The target is a HipA N-terminal subdomain 1 domain-containing protein from Verrucomicrobiota, possibly just one domain of the full protein.

Target sequence: MLRKLYNWLSGVEPLPVEEKIAFKVMLQTREVGTLLADRGEWVFTYSDEFRNQTELCPIVDFPDVKKQYRSRNLWPFFALRIPSPEQPAVREFIRSQPQEKADEGILLKEFGERSIANPFRLVPV

Our starting point is a 67-residue helical minibinder: HEETEEEREERERRKEARKELAEKHMRINWHQYIEQEAKNKGLSPEEKQKMYDELEELMKGPDDFFG

Co-folded model of the target and the binder:
């Protein structure tokens, strides 16, 4: 689906099978959902609070509030929060990591809290 | 290893593709948010237009924030 567009992340390591990273997706003070790593895949689910409200529309990538979304590749909502590994600050951060490598989860944790592309905030758990 | 011309062109294509995807998502996400705020808070047409004006200013920002 969007695999061709994700090729621009080719300098970023895929999510390791053992990676155990999780994020809460927030809108202001509301918990919207959770993104977590599970056996080398990304899993997104909406919170009970978000499913029980009608004031806010779902995130465009996740139109069904009852569904558990699973993918090996980050959806654009999350992937666009990771800056290009060609940027100096990102390159320097990667060099500071073990074996001078960083996966999507580590980069999302370091750089992905805020996005200019949407009002949602990503908070590591 | 010094970057070849072919590698440079591929890098620029990837950068442009990322920019296009980011701009599409930015417009979709913020449009939805603005319409929701307008409806939920009863914004006047002028207040709503002000939010859209702010979005267009944000879209004119430096290209590098899309990556």
């Amino acid at each position: 689906m969007l695999r061709k567009l994700y090729n621009w992340l080719s300098g970023v390591e895929p999510l390791p099978v053992e990676e155990k990273i999780a994020f809460k997706v927030m809108l202001q003070t509301r918990e919207v959902g959770t993104l977590l790593a599970d056996r080398g895949e990304w899993v997104f689910t909406y919170s009970d609070e978000f499913r029980n409200q009608t004031e806010l529309c779902p995130i465009v990538d996740f139109p069904d509030v009852k569904k558990q979304y699973r993918s090996r590749n980050l959806w654009p909502f999350f992937a666009l929060r990771i800056p290009s590994p060609e940027q100096p600050a990102v390159r320097e951060f990667i060099r500071s990591q073990p074996q001078e490598k960083a996966d999507e989860g580590i980069l999302l944790k370091e750089f992905g809290e805020r996005s200019i592309a949407n009002p949602f905030r990503l908070v590591p758990v | 290893h010094e970057e070849t011309e072919e590698e440079r062109e591929e890098r620029e294509r990837r950068k442009e593709a990322r920019k296009e995807l980011a701009e599409k998502h930015m417009r979709i996400n913020w449009h939805q948010y603005i319409e929701q705020e307008a409806k939920n808070k009863g914004l006047s047409p002028e207040e709503k237009q002000k939010m859209y004006d702010e979005l267009e200013e944000l879209m004119k920002g430096p290209d590098d924030f899309f990556g």

The site on the target consists largely of loops, including Glu55 to Asp61, Ile82 to Gln87 and Ser115 to Pro119, alongside a helical stretch bearing Phe77 and Leu80. The binder lays its long first helix across this surface, while its second helix meets the target's Ile116. All structures and binding effects here are computed, and experiments would be needed to confirm them.

We begin by changing the binder's arginine 11 to glutamate, which is predicted to be very damaging. Arg11, in the first helix, rests against the target's Glu86, whereas the mutant cannot be placed reliably on the target. Setting one carboxylate beside another probably turns attraction into repulsion.

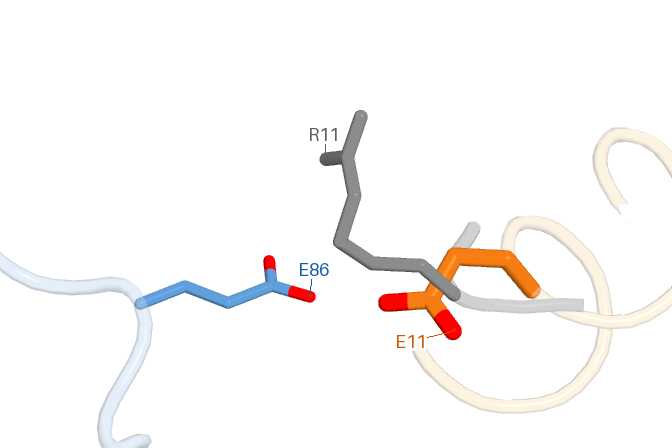
Binder arginine 11 to glutamate near target Glu86, with the old side chain gray, the new one orange and target residues blue. Dashes in these pictures mark polar contacts in a single prediction; the description keeps to bonds found in a majority of the models.

The next mutant combines arginine 27 to leucine, tyrosine 33 to phenylalanine and aspartate 64 to proline, and is predicted to bind about equally well. Position 27 makes no lasting contact either way. Phe33 retains the target's Pro119 but lets go of its Leu27, and Pro64 trades a backbone hydrogen bond to target Gln87 for contact with Ile116. Gains and losses may cancel; we keep the starting sequence as the working design.

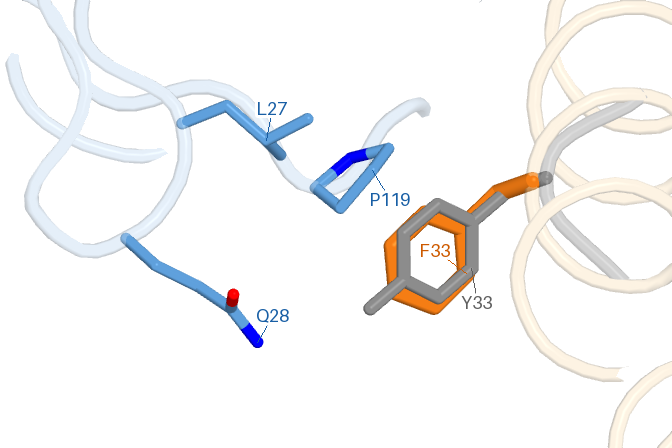
Binder tyrosine 33 to phenylalanine, with target Leu27, Gln28 and Pro119.

With leucine 21 to isoleucine, glutamine 36 to lysine and phenylalanine 65 to tyrosine, the modelled interface deteriorates sharply. Originally Leu21 lies against the target's Leu5 and Leu80, Gln36 hydrogen-bonds to its Cys57 backbone, and Phe65 touches its Ile116. No convincing arrangement emerges for the mutant, and we cannot single out a cause.

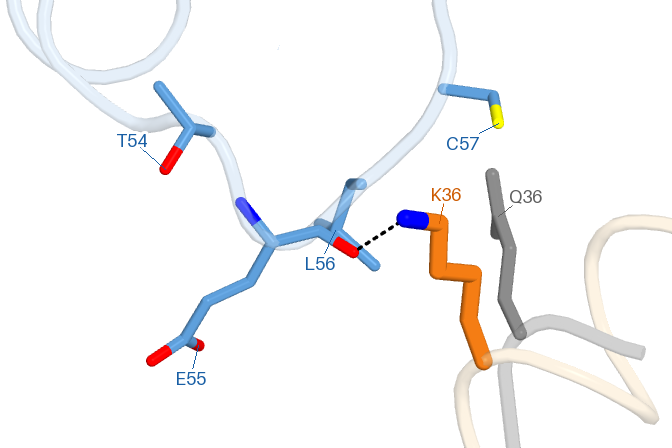
Binder glutamine 36 to lysine, beside target Thr54 to Cys57.

Changing alanine 17 to glutamate is predicted to be tolerated, without gain. Neither side chain engages the target consistently, which likely explains why this first-helix position accepts a charge. We retain alanine.

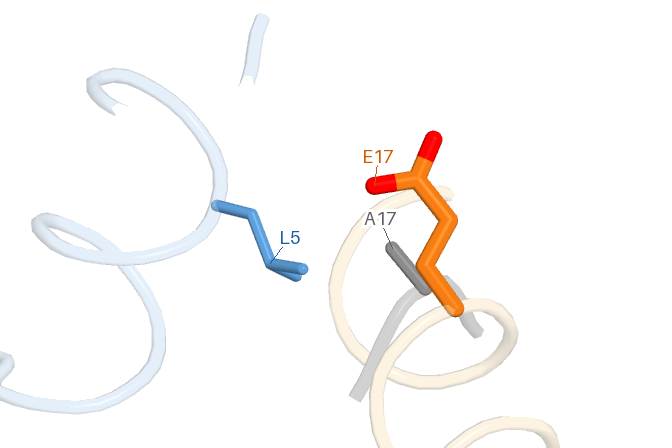
Binder alanine 17 to glutamate, near target Leu5.

Arginine 11 to lysine, methionine 26 to phenylalanine and aspartate 64 to serine together give a poorer predicted binder. Its position on the target is uncertain. Lysine preserves the charge near target Glu86, while a rigid ring might fit less easily than flexible Met26 against target Ile116 and Ala117, but the replacements are not separated here.

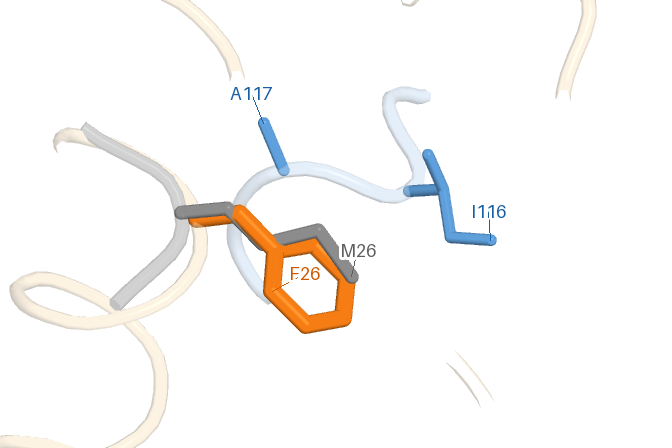
Binder methionine 26 to phenylalanine, with target Ile116 and Ala117.

Leucine 21 to methionine leaves the modelled interaction essentially unchanged. The new side chain still meets the target's Leu80 and touches Pro76 in place of Leu5. One nonpolar contact seems to substitute for another, and leucine stays.

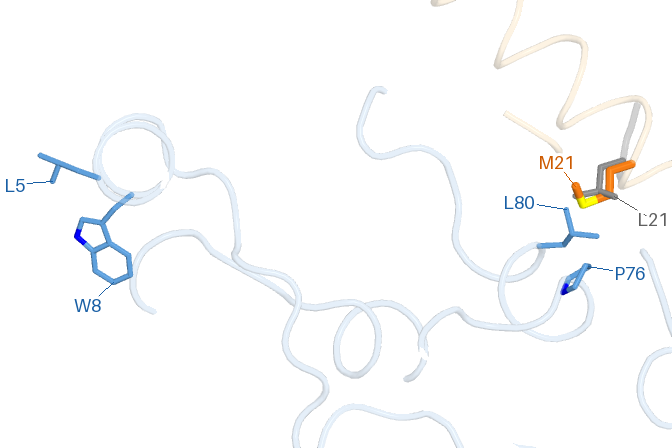
Binder leucine 21 to methionine, among target Leu5, Trp8, Pro76 and Leu80.

Now take glutamate 16 to glutamine, asparagine 29 to histidine and phenylalanine 66 to tyrosine. This mutant is predicted to bind much better and becomes the working design. Asn29, in the first helix, hydrogen-bonded to the target's Ala117 backbone; His29 instead bonds to Asp61 and adds contact with Phe77, while keeping Asn118. A ring that also forms hydrogen bonds plausibly suits this mixed acidic and aromatic patch. Position 16 stays clear of the target, and Tyr66 keeps the contact with target Ile116. Histidine offers the most visible explanation, but the credit belongs to the set.

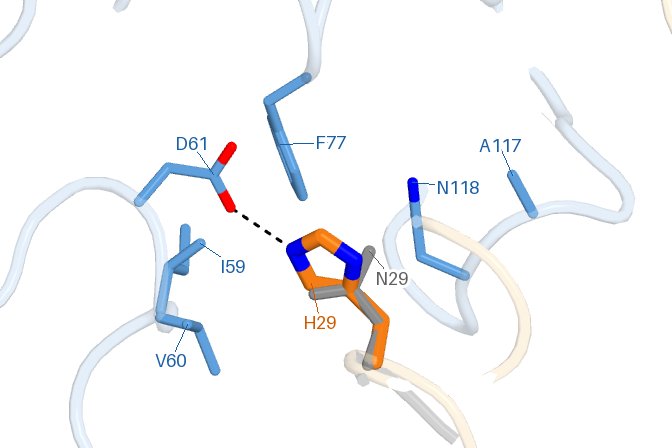
Binder asparagine 29 to histidine, with target Asp61, Phe77, Ala117 and Asn118.

Combining leucine 21 to phenylalanine, glutamine 36 to alanine and leucine 58 to glutamate makes the modelled interaction much weaker. Phe21 shifts from the target's Leu80 to Pro76. Ala36 cannot reproduce glutamine's hydrogen bond to the target's Cys57 backbone and only grazes Leu56, while Glu58 puts a charge near the nonpolar target Ile116. Any of these could contribute.

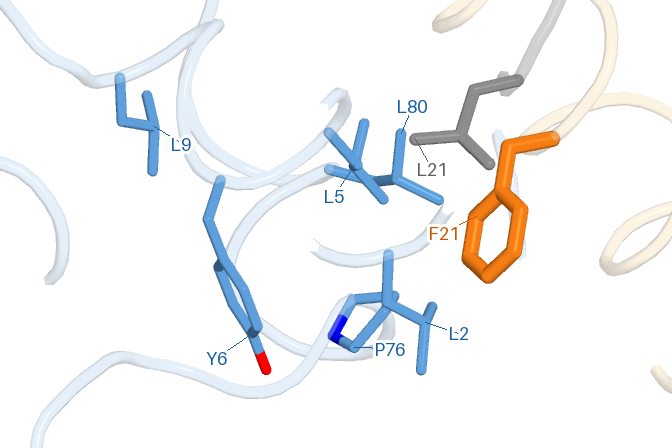
Binder leucine 21 to phenylalanine, with target residues including Pro76 and Leu80.

On its own, aspartate 64 to serine is predicted to be advantageous, and we carry it forward. In the working design this second-helix aspartate only brushes the target's Gln87; serine restores a hydrogen bond to it through the binder's backbone. A small, uncharged side chain may let the main chain settle more comfortably. Serine was therefore perhaps not the problem in the earlier triple mutant, although the background differs.

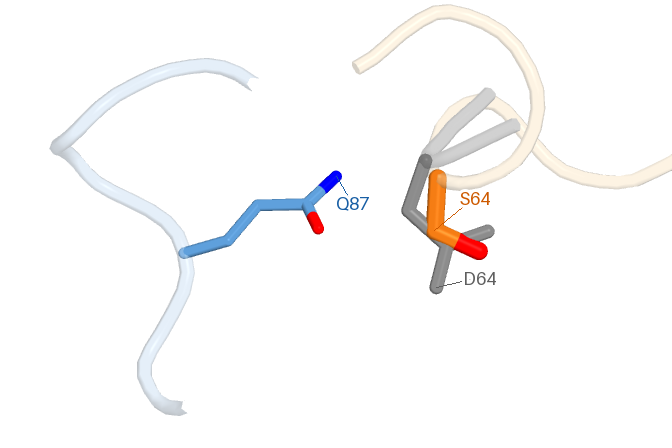
Binder aspartate 64 to serine, next to target Gln87.

When we change lysine 41 to tryptophan, the modelled interface deteriorates. Lys41 has only a marginal contact with the target's Gln28, and tryptophan finds no stable partner. Further along the helix, the binder's His29, Gln32 and Gln36 lose their hydrogen bonds to the target. The local contacts do not explain that spread.

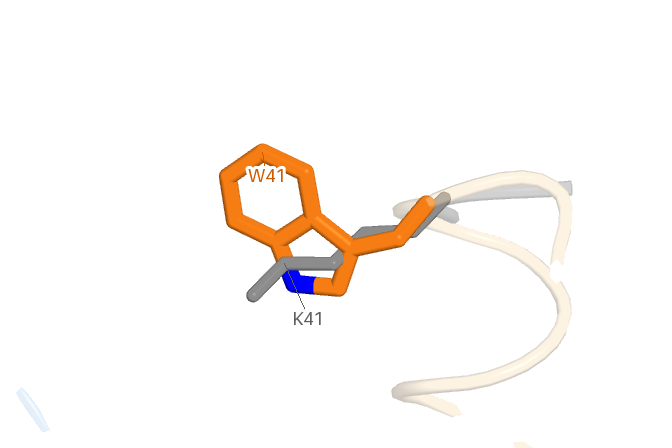
Binder lysine 41 to tryptophan, with the old binder laid onto the new pose and no target residue close enough to draw.

Arginine 14 to glutamine is predicted to be neutral. Arg14 touches the target's Trp8 and forms a salt bridge with Glu86, and glutamine does neither. However, the binder's Arg11 and Lys15 now pair with Glu86, so neighboring positive charges appear able to cover for it. The working design is unchanged.

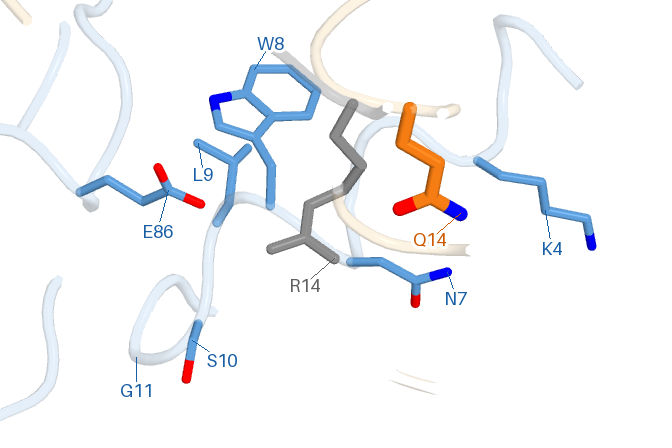
Binder arginine 14 to glutamine, with target residues including Trp8 and Glu86.

Changing leucine 58 to arginine yields a poorer predicted binder. Leucine in the second helix nestles against the target's Ile116, which arginine scarcely reaches, and the hydrogen bonds from binder His29 and Gln32 are also lost. A charged group is probably a poor partner for this hydrocarbon side chain, consistent with the mutant containing Glu58.

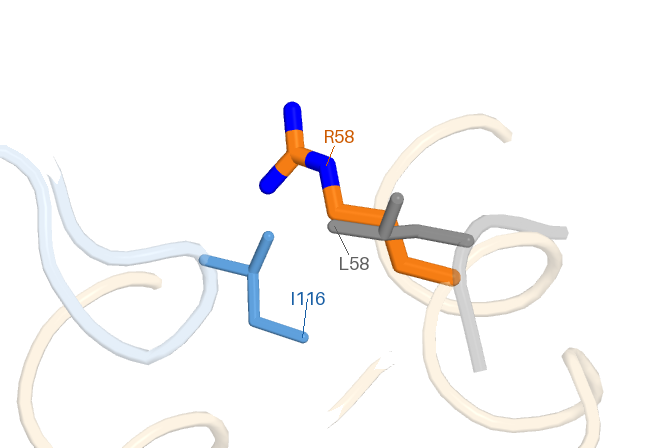
Binder leucine 58 to arginine, beside target Ile116.

A mutant carrying isoleucine 28 to tryptophan, leucine 58 to phenylalanine and phenylalanine 65 to tyrosine is predicted to bind far worse. Ile28 normally sits on the target's Val60, and the other two on its Ile116. All three side chains grow, so crowding is plausible, but there is no trustworthy modelled complex in which to check.

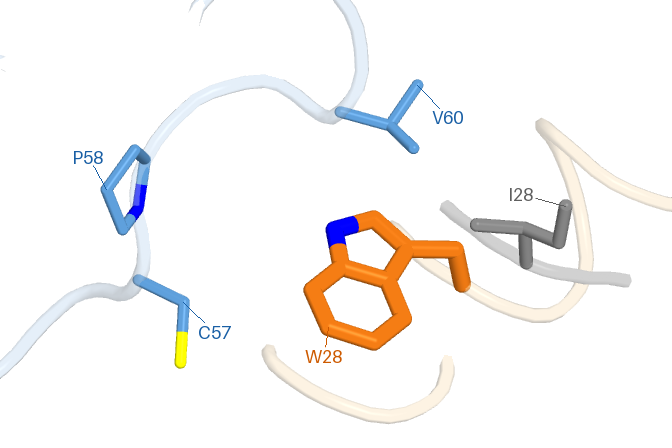
Binder isoleucine 28 to tryptophan, with target Cys57, Pro58 and Val60.

With arginine 14 to tyrosine, serine 64 to threonine and glycine 67 to leucine, the modelled interaction holds roughly steady. Tyr14 leaves the target's Trp8 and Glu86 for Leu2, Arg3 and Tyr6, while binder Arg11 takes up the salt bridge. Thr64 and Leu67 lose backbone hydrogen bonds to target Gln87 and Ser84, respectively. New packing may offset those losses, and we adopt none of these replacements.

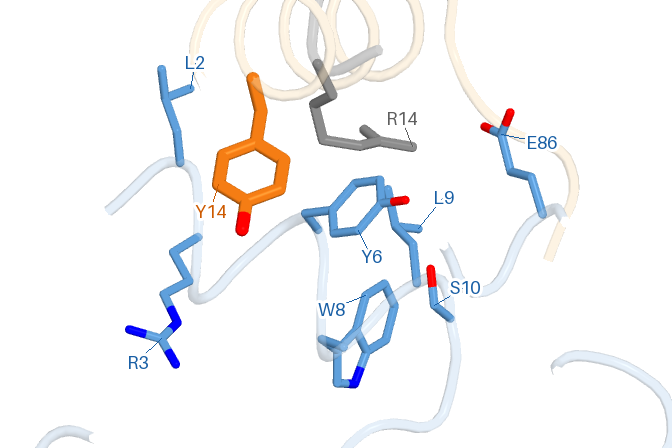
Binder arginine 14 to tyrosine, with target Leu2, Arg3, Tyr6, Trp8 and Glu86.

Glutamine 32 to arginine is predicted to be damaging. Arginine preserves both the contact with the target's Cys57 and the hydrogen bond to its Pro58 backbone. Yet the binder's His29 loses target Asp61 and Phe77, and its Gln36 loses the bond to Cys57. The longer side chain may keep its own contacts at its neighbors' expense.

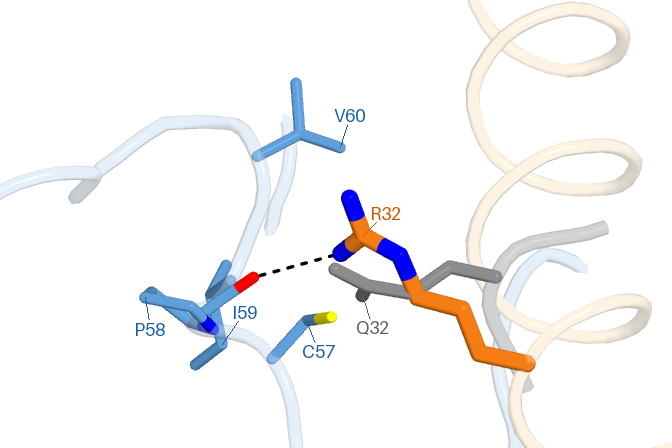
Binder glutamine 32 to arginine, along target Cys57 to Val60.

For proline 62 to valine, the modelled interface improves, and this mutant becomes the working design. Proline has no regular target partner, and valine only skims target Ile116. Elsewhere, binder Arg11 and Lys15 gain salt bridges to target Glu86, and Arg18 gains a hydrogen bond to the Ala79 backbone. Removing proline's constraint on the second helix may help the binder seat itself, an indirect effect.

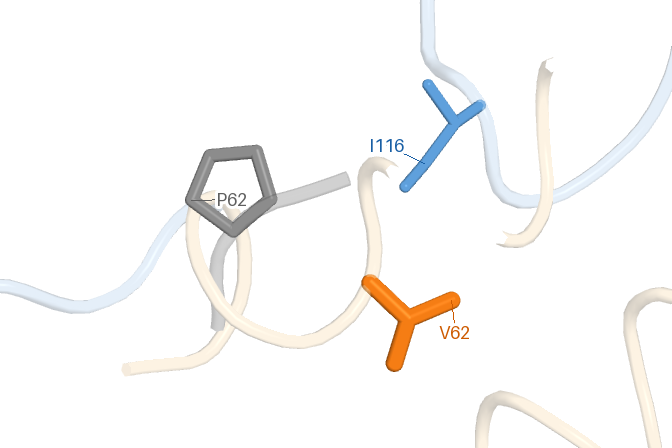
Binder proline 62 to valine near target Ile116, with the old binder laid onto the new pose.

The mutant with histidine 29 to arginine is a much poorer predicted binder. Histidine bonds to the target's Asp61 and lies against Phe77 and Asn118; with arginine, no dependable binding geometry is found. Although arginine could pair with aspartate, it is probably too long for a space that accommodates asparagine and histidine.

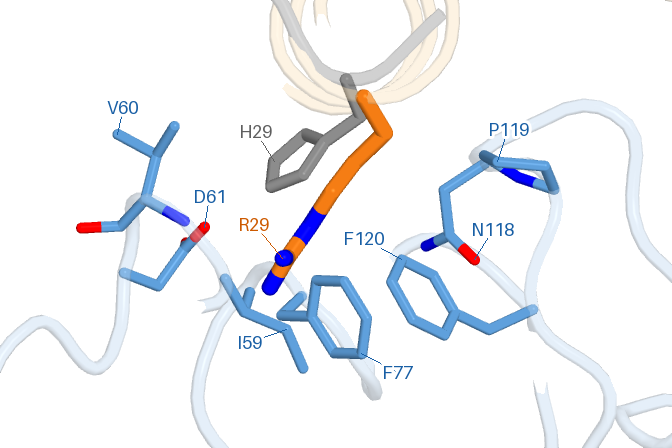
Binder histidine 29 to arginine, laid onto the earlier design's pose, with target Asp61, Phe77 and Asn118.

Replacing phenylalanine 65 with methionine is predicted to be tolerated, with little difference either way. Methionine gives up the target's Ile82 but keeps Arg81, Pro83 and Ile116, along with the main-chain hydrogen bonds to Ser84 and Gln87. Nonpolar bulk seems sufficient here without a ring. We keep phenylalanine.

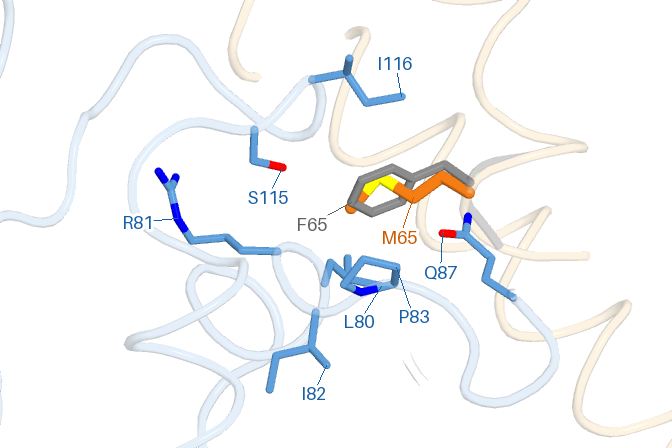
Binder phenylalanine 65 to methionine, with target Arg81, Ile82, Pro83, Gln87 and Ile116.

Glutamate 12 to alanine, tryptophan 30 to aspartate and leucine 58 to phenylalanine are together predicted to be severely damaging. Alanine removes a like charge near the target's Glu86, but aspartate discards the indole that covers its Asn118 and Pro119 and bonds to the Ile116 backbone. Phe58 also adds bulk where leucine meets Ile116. Losing tryptophan is a reasonable suspect, though the replacements are confounded and the mutant's placement is unresolved.

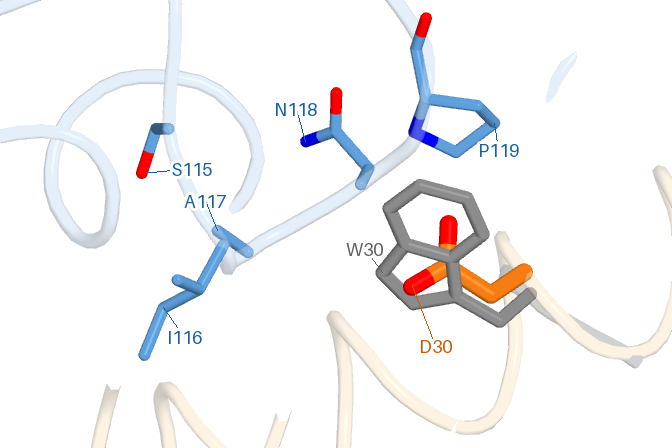
Binder tryptophan 30 to aspartate, laid onto the earlier design's pose, with target Ser115 to Pro119.

The best design overall carries Gln16, His29, Val62, Ser64 and Tyr66. It is predicted to bind far better than the starting design, with a confidently modelled interface.

Final sequence: HEETEEEREERERRKQARKELAEKHMRIHWHQYIEQEAKNKGLSPEEKQKMYDELEELMKGVDSFYG

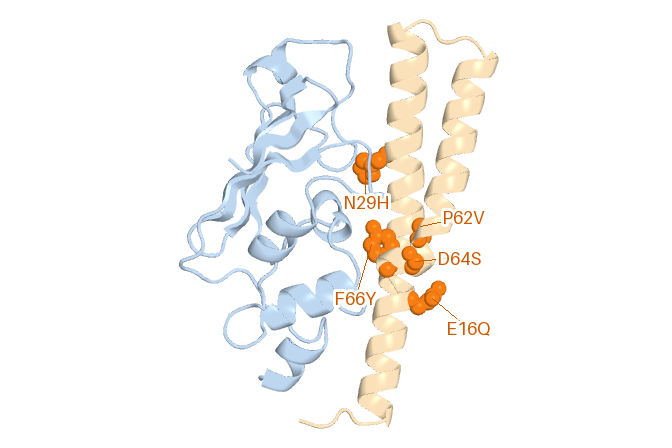
The final complex, with the target pale blue, the binder pale orange and side chains that differ from the start as orange spheres.

For this target, the predictions favor positive charge facing its Glu86, supplied by binder Arg11 and Lys15, with position 14 more flexible. Binder Arg18 bonds to the backbone beside target Leu80, which takes a nonpolar partner such as leucine or methionine at 21. At the center, the favored binder has a compact histidine at 29 for target Asp61 and Phe77, with Trp30 and Tyr33 over target Pro119. Glutamines at binder positions 32 and 36 hydrogen-bond to the exposed backbone of target Pro58 and Cys57.

Around the target's Ile116, the predictions favor the binder's nonpolar Met26, Leu58 and phenylalanine or methionine at 65, joined by Tyr66, with valine at 62 and serine at 64 nearby. They disfavor glutamate at binder position 11, arginine at 29, 32 or 58, and tryptophan at 41. Replacing Trp30 or Gln36, or enlarging several interface side chains at once, also looks risky, though that evidence comes only from combined replacements.